The target was signal peptidase I from Mesangiospermae.

Target sequence: MFLLWSTFSEIRFIPSSSMFPTLRVGDRIIIEKVVYLDENFSIARALLSSHSRASYFFRSPAINDIVTFRAPEQEPGFAKDSVFIKRIVAKAGDLVQVRDGSLYVNGVAQVENFIAERPSYTSNLTYVPKGHVYVLGDNRNNSYDSHNWGPLPMDKIVGKYVMCCYRPSNH

Starting antibody Fv, numbered sequentially along each chain: VH: QVQLVQSGAEVKKPGASVKVSCKAFGYTFTNFFIHWVRQAPGQGLEWVGWISAHSGSTKYAQKFQGRVTMTRDTSISTAYMELSRLRSDDTAVYYCARDIDSDDYSYLNVWGQGTMVTVSS VL: DIQMTQSPSSVSASVGDRVTIACRASQDIVYLLNWYQQRPGKAPQLLIYAADNLYSGVPSRFSGSGSGTDFTLTINSLQPEDFATYYCQQSFDLSPTFGGGTKLEIK

In silico complex, binder last:
Amino acid sequence: MFLLWSTFSEIRFIPSSSMFPTLRVGDRIIIEKVVYLDENFSIARALLSSHSRASYFFRSPAINDIVTFRAPEQEPGFAKDSVFIKRIVAKAGDLVQVRDGSLYVNGVAQVENFIAERPSYTSNLTYVPKGHVYVLGDNRNNSYDSHNWGPLPMDKIVGKYVMCCYRPSNH
Amino acid sequence: QVQLVQSGAEVKKPGASVKVSCKAFGYTFTNFFIHWVRQAPGQGLEWVGWISAHSGSTKYAQKFQGRVTMTRDTSISTAYMELSRLRSDDTAVYYCARDIDSDDYSYLNVWGQGTMVTVSS
Amino acid sequence: DIQMTQSPSSVSASVGDRVTIACRASQDIVYLLNWYQQRPGKAPQLLIYAADNLYSGVPSRFSGSGSGTDFTLTINSLQPEDFATYYCQQSFDLSPTFGGGTKLEIK
Repeated sequence: MFLLWSTFSEIRFIPSSSMFPTLRVGDRIIIEKVVYLDENFSIARALLSSHSRASYFFRSPAINDIVTFRAPEQEPGFAKDSVFIKRIVAKAGDLVQVRDGSLYVNGVAQVENFIAERPSYTSNLTYVPKGHVYVLGDNRNNSYDSHNWGPLPMDKIVGKYVMCCYRPSNH
Repeated sequence: QVQLVQSGAEVKKPGASVKVSCKAFGYTFTNFFIHWVRQAPGQGLEWVGWISAHSGSTKYAQKFQGRVTMTRDTSISTAYMELSRLRSDDTAVYYCARDIDSDDYSYLNVWGQGTMVTVSS
Repeated sequence: DIQMTQSPSSVSASVGDRVTIACRASQDIVYLLNWYQQRPGKAPQLLIYAADNLYSGVPSRFSGSGSGTDFTLTINSLQPEDFATYYCQQSFDLSPTFGGGTKLEIK
């Protein structure tokens, strides 16, 4: 399938190993600019469409989406935009815990063939509130994600991973 | 305004333990890591470990594994570092610092004032 | 662990001089290197992050460069308040390490 050309896409360099092995240091990836919306999708859509053309796709969160987002809390006085890239592993209403080397969602151990290694940590038992998602890096033991700071508000999501368009041969 | 305030200087005998506190102000404590970094007199900076304020998960430098314990109390926005079986070469200033981490970059942008720990025989 | 080697260990300079400090990583760390300034008796302060980004409120006479294994901090037109010790620190993994430091002294 050919990649659709869109004014809503960008190319991004990957400097971290937090999504290894799915994304590798040095990868260049295509990101679709998105706005993830809650249950009031039609209201948010109407507000955005009445404004100048936005360079975003409107989406509902899906398990296994790999998303880019800004930090859950912006540092006061240090307004440097920094971006994370992580996988959505649970959505609003889910009960989530990492324990015994596995991710549990609603009491069910998940079979995750995309992770670098089994998580070596135990996370808080966490309910994902309305308007939030739970995100983890595929490199479970080398990722700063929801197991460290809790559920992610969906309004922090700024993009969705589409594909890797360049991978250096040394990785 | 964002700041980290540490407990006061400590004097200990060899074999004792010390517990240093680091209270956070001006930000959501549970959203960040706290690192501990020490500096012996006239020496450089040495990383001791970090704690996630949210989960309480920790990572320690290999040199301190088995002697250091990092904890936190989220109700008072405070992190702690306890170092046991103290030796004279543990004499140092101990700093806490907040990590700003992302998949683009990370850094330690807010530091406590430091806590002098003196271990004398 | 990733070893960080700084050179020189000390340098003497005069106000107005241009000073360059080097840092070498034991492996490729892309651009994930930070620089800190520590004045005597004070906590370290962030100067440069991600090799070449000036932290908020840091004077423009400070600059960073490099990628991979070799990095440089440059101070143009040295001021009296710049006499301090400078540390590099890798942020490539979750076990950060510091260089040994470079003490900048007044001549």

All structures and binding effects described here were computed, and none was measured.

## Round 1: Heavy Ser102

Heavy Ser102, which rested against the target's Ser82 and Phe84, was changed to Arg. Predicted affinity fell, and the starting design remained the incumbent, the best design so far. The arginine could not be placed reliably, but it may have been too long for this spot.

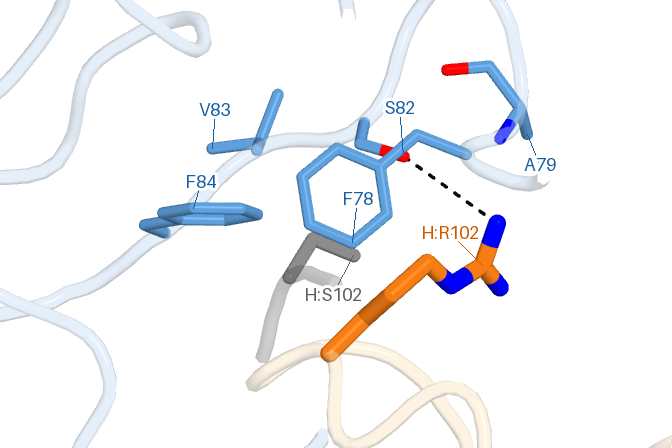
Heavy Ser102 to Arg near target Ser82 and Phe84, with the old side chain gray, the new one orange and target residues blue. These views use one predicted model apiece and draw its polar contacts as dashes; a bond that most other predictions lack is treated as absent in the text.

## Round 2: Heavy Arg98

The replacement of heavy Arg98 with Tyr altered a residue that formed a salt bridge with target Glu75. It lowered predicted affinity. The new geometry was uncertain, though a neutral ring presumably could not stand in for the positive charge.

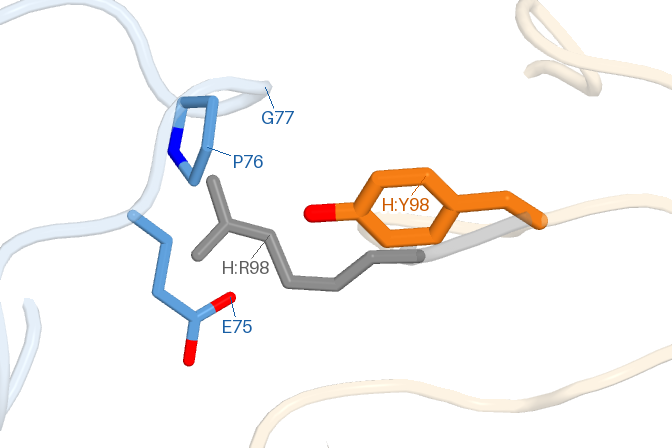
Heavy Arg98 to Tyr, beside target Glu75, Pro76 and Gly77.

## Round 3: Heavy Asp103 and light Phe92

Heavy Asp103 to Ile was paired with light Phe92 to Ile. The aspartate hydrogen-bonded to target Ser16, Ser18 and the backbone of Val83 and Ile85, and formed a salt bridge with Lys86. The phenylalanine only grazed target Pro15.

Predicted affinity dropped, and no dependable structure emerged. Losing the aspartate's polar network was a likely cause, but neither replacement was tried alone.

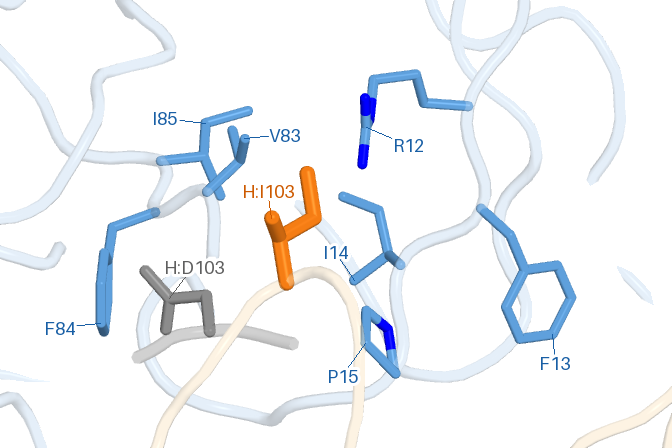
Heavy Asp103 to Ile, with target Pro15, Val83, Phe84 and Ile85.

## Round 4: Heavy Tyr107

Heavy Tyr107 to Phe removed the hydroxyl from a ring that had no lasting contact with the target. The variant fell below the incumbent in predicted affinity. Its pose was unclear, and the contacts offered no explanation.

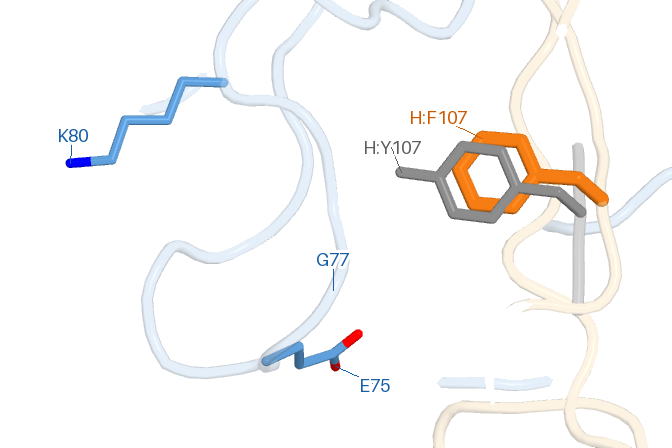
Heavy Tyr107 to Phe, near target Glu75, Gly77 and Lys80.

## Round 5: Heavy Asp101 and Tyr107

Heavy Tyr107 to Phe was tried again, now with heavy Asp101 to Phe. Of the old residues, only the aspartate steadily touched the target, at Tyr144. Predicted affinity rose, making this pair part of a new incumbent.

Heavy Phe101 packed against target Phe84 and Tyr144, and heavy Phe107 against target Phe78. Elsewhere, hydrogen bonds formed to the backbone of target Asn148 and Trp149, while those to Glu73 were lost. Given round 4, the replacement at heavy 101 appeared to make the difference, probably because a nonpolar side chain suited the target's aromatic rings better than a charge.

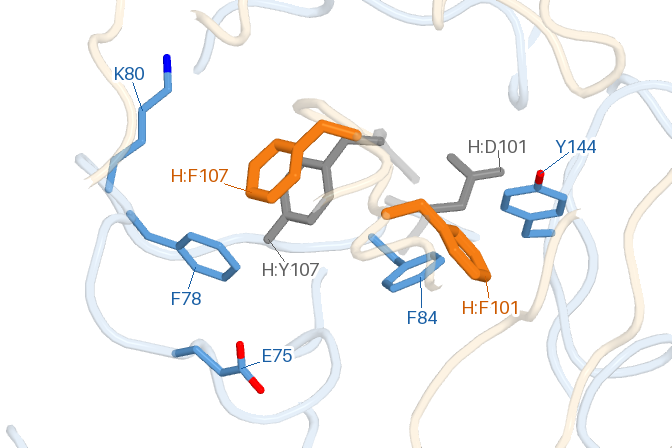
Heavy Asp101 to Phe and Tyr107 to Phe, with target Phe78, Phe84 and Tyr144.

## Round 6: Heavy Ser57

Heavy Ser57, which touched and hydrogen-bonded to target Asn148, was changed to Ala. The result was a fall in predicted affinity. No trustworthy pose was obtained, but the missing hydroxyl was a plausible reason.

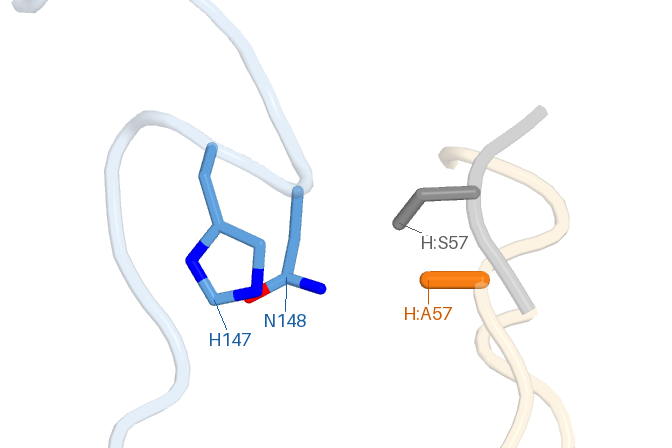
Heavy Ser57 to Ala, beside target His147 and Asn148.

## Round 7: Heavy Tyr105

Next came heavy Tyr105 to Asn. The tyrosine lay against target Lys80 and hydrogen-bonded to its backbone and to target Ser82. Predicted affinity declined. The asparagine's position was unresolved, and it may have been too short to reach the same partners.

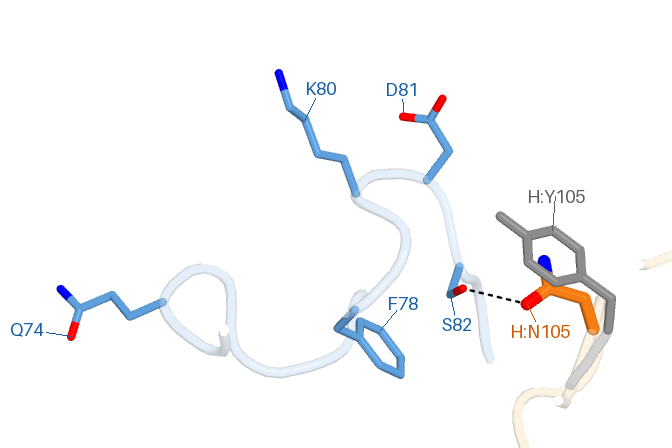
Heavy Tyr105 to Asn, near target Lys80, Asp81 and Ser82.

## Round 8: Light Leu94

Light Leu94 to His changed a residue that nestled against target Asn142, Ser143 and Tyr144, its backbone hydrogen-bonded to Asn142. Predicted affinity went down. Although the new contacts were uncertain, a flat, polar ring perhaps fitted this loop less well than leucine.

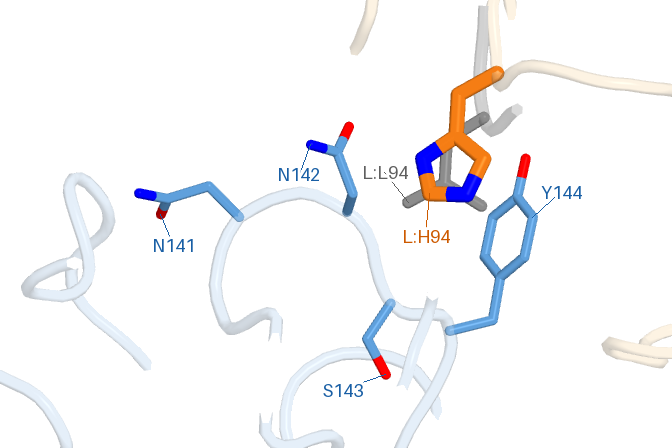
Light Leu94 to His, along target Asn141 through Tyr144.

## Round 9: Heavy Tyr105 again

Heavy Tyr105, still in contact with target Lys80 and Ser82, was changed to Arg. Predicted affinity fell sharply, with no reliable pose. A positive charge near target Lys80 may have added to the cost of losing the ring, a loss shared with round 7.

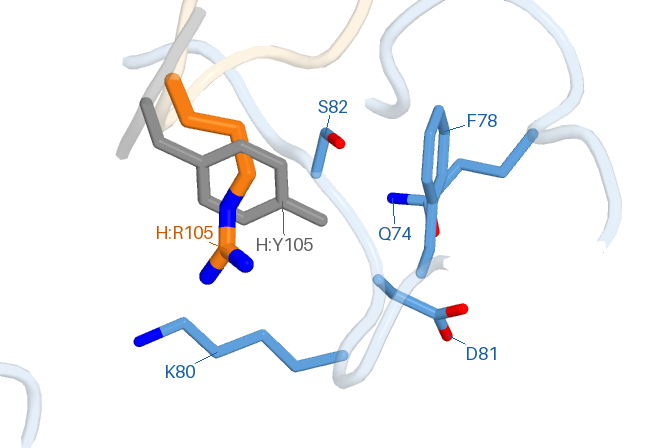
Heavy Tyr105 to Arg, overlaid on the incumbent's pose near target Lys80 and Ser82.

## Round 10: Heavy Phe107 and light Tyr31

This round combined heavy Phe107 to Tyr with light Tyr31 to Trp. The heavy residue had touched target Phe78, and the light one target Phe13 and Pro15. A large drop in predicted affinity followed. Neither new ring could be located with confidence, so the added hydroxyl, the bulkier tryptophan or both could have been responsible.

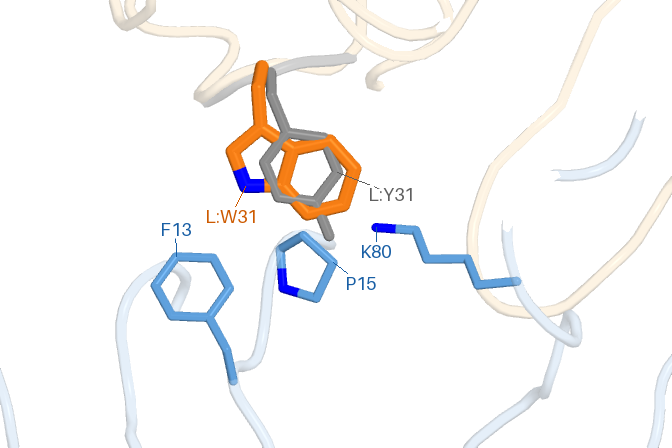
Light Tyr31 to Trp, overlaid on the incumbent's pose near target Phe13 and Pro15.

## Round 11: Heavy Phe101

Heavy Phe101 to Val put a small, branched side chain where the ring had met target Phe84 and Tyr144. Predicted affinity fell steeply. The structure was uncertain, but valine, though nonpolar, probably lacked the reach to pack there.

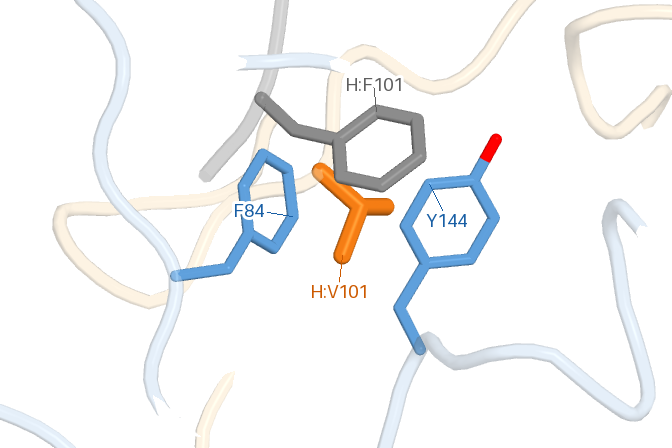
Heavy Phe101 to Val, with target Phe84 and Tyr144.

## Round 12: Heavy Ser52

Heavy Ser52, which in the incumbent only brushed target Asn148, was changed to Ala. This raised predicted affinity, and the replacement was carried forward.

The alanine packed against target Tyr144. Heavy Ser55 gained a hydrogen bond to that tyrosine and heavy Asp104 to target Ser82, while heavy His54 lost its hold on target Trp149. Shedding a little-used hydroxyl may have let the binder's loop settle against the tyrosine ring.

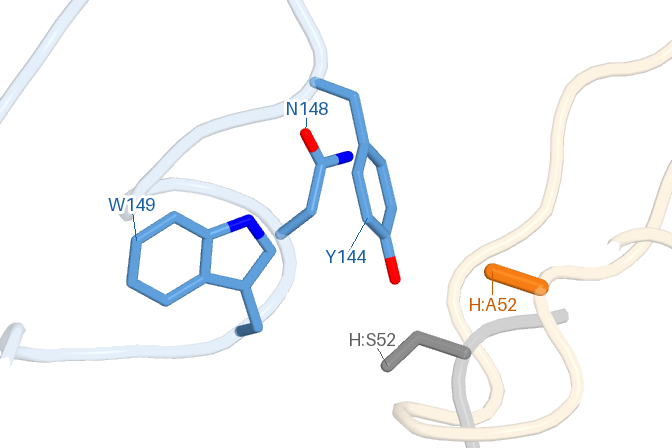
Heavy Ser52 to Ala, near target Tyr144, Asn148 and Trp149.

## Round 13: Heavy Phe107 and light Leu32

Heavy Phe107 to Trp came with light Leu32 to Gln. The old residues leaned on target Phe78 and Val25, respectively. Together the replacements lowered predicted affinity.

The glutamine still touched target Val25 and added a hydrogen bond to the backbone of Pro15. However, the tryptophan found no stable partner, and heavy Arg98 lost its salt bridge with target Glu75. Such losses may have outweighed the new bond, though neither replacement could be blamed individually.

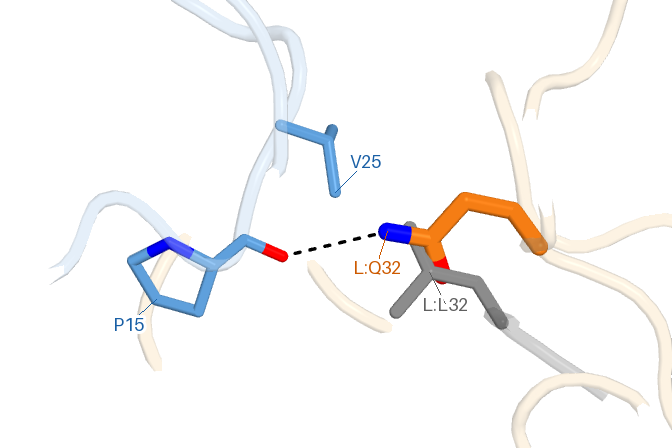
Light Leu32 to Gln, beside target Pro15 and Val25.

## Round 14: Heavy Ser55

Heavy Ser55 to Asn enlarged a residue that hydrogen-bonded to target Tyr144 and lay against Trp149. Predicted affinity ended far below the incumbent's. The asparagine bonded to the backbone of target Asn148 instead, suggesting that it did not fit serine's place by the aromatic rings.

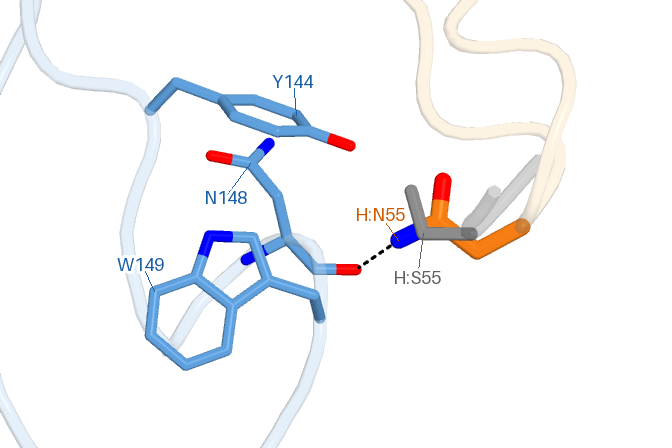
Heavy Ser55 to Asn, with target Tyr144, Asn148 and Trp149.

## Round 15: Heavy Phe101 again

Heavy Phe101, by then touching target Pro72, Phe84 and Tyr144, was changed to Leu. Predicted affinity rose, and the variant became the incumbent.

Leucine kept only the contact with target Tyr144, and heavy Asp104 stopped packing against target Ser82, but heavy Asp103 gained a backbone-to-backbone hydrogen bond with target Val83. Longer than valine and smaller than phenylalanine, leucine may have reached the target while letting its own loop sit better.

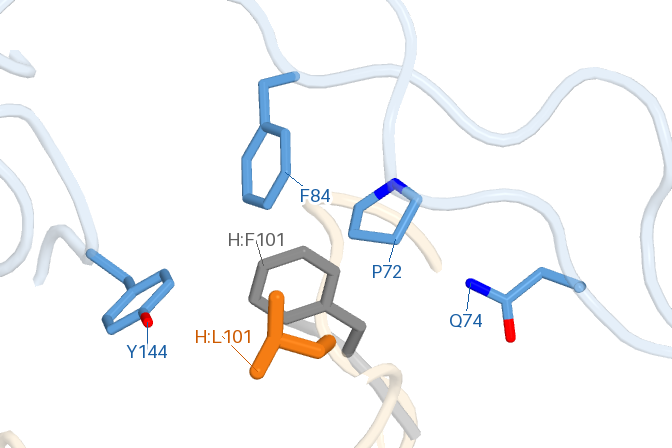
Heavy Phe101 to Leu, among target Pro72, Gln74, Phe84 and Tyr144.

## Round 16: Heavy Leu101

Heavy Leu101 to Asp put the starting residue back where leucine met target Tyr144. Predicted affinity fell, so leucine stayed. The aspartate merely skimmed target Phe84 and Tyr144, consistent with a charged group being poorly suited to this aromatic patch.

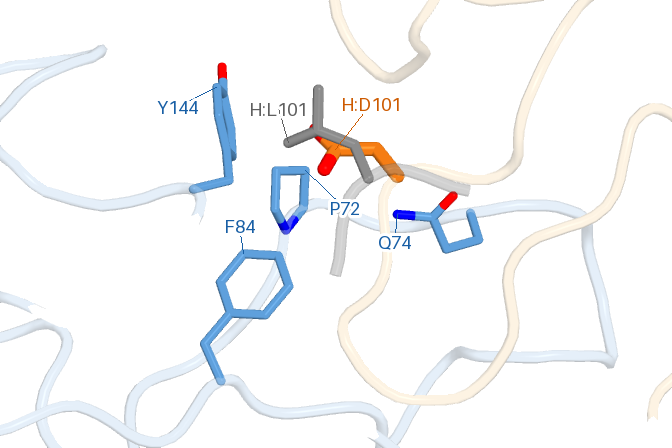
Heavy Leu101 to Asp, among target Pro72, Gln74, Phe84 and Tyr144.

## What the predictions favored

The best design came from round 15 and stood far above the start in predicted affinity. It carried heavy Ser52 to Ala, Asp101 to Leu and Tyr107 to Phe, and its interface was modelled with moderate confidence.

Final design: VH: QVQLVQSGAEVKKPGASVKVSCKAFGYTFTNFFIHWVRQAPGQGLEWVGWIAAHSGSTKYAQKFQGRVTMTRDTSISTAYMELSRLRSDDTAVYYCARDILSDDYSFLNVWGQGTMVTVSS VL: DIQMTQSPSSVSASVGDRVTIACRASQDIVYLLNWYQQRPGKAPQLLIYAADNLYSGVPSRFSGSGSGTDFTLTINSLQPEDFATYYCQQSFDLSPTFGGGTKLEIK

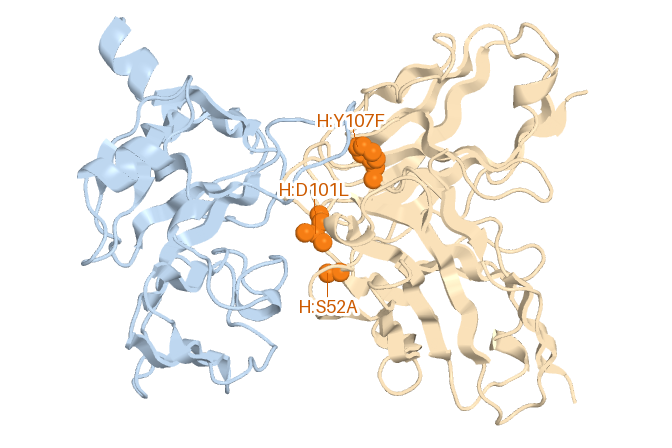
The whole final complex, with the target pale blue, the binder pale orange and side chains that differ from the start as orange spheres.

Around target Tyr144, the predictions favored nonpolar side chains of suitable size: leucine at heavy 101, alanine at heavy 52 and leucine nearby at light 94. They also favored small hydroxyls at heavy Ser55 and Ser57, bonding to target Tyr144 and Asn148. The charged anchors were heavy Arg98, paired with target Glu75, and probably heavy Asp103, held by target Ser16, Ser18 and Lys86. Tyrosine was preferred at heavy 105, where it ended against target Phe13 and Pro15. Heavy Phe107 was retained, but showed no benefit alone.

The predictions argued against a charged or short side chain at heavy 101, arginine at heavy 102 or 105, asparagine at heavy 55 or 105, and removing the salt bridges. Overall, they favored a binder that kept its polar anchors while fitting closely against the target's aromatic patch.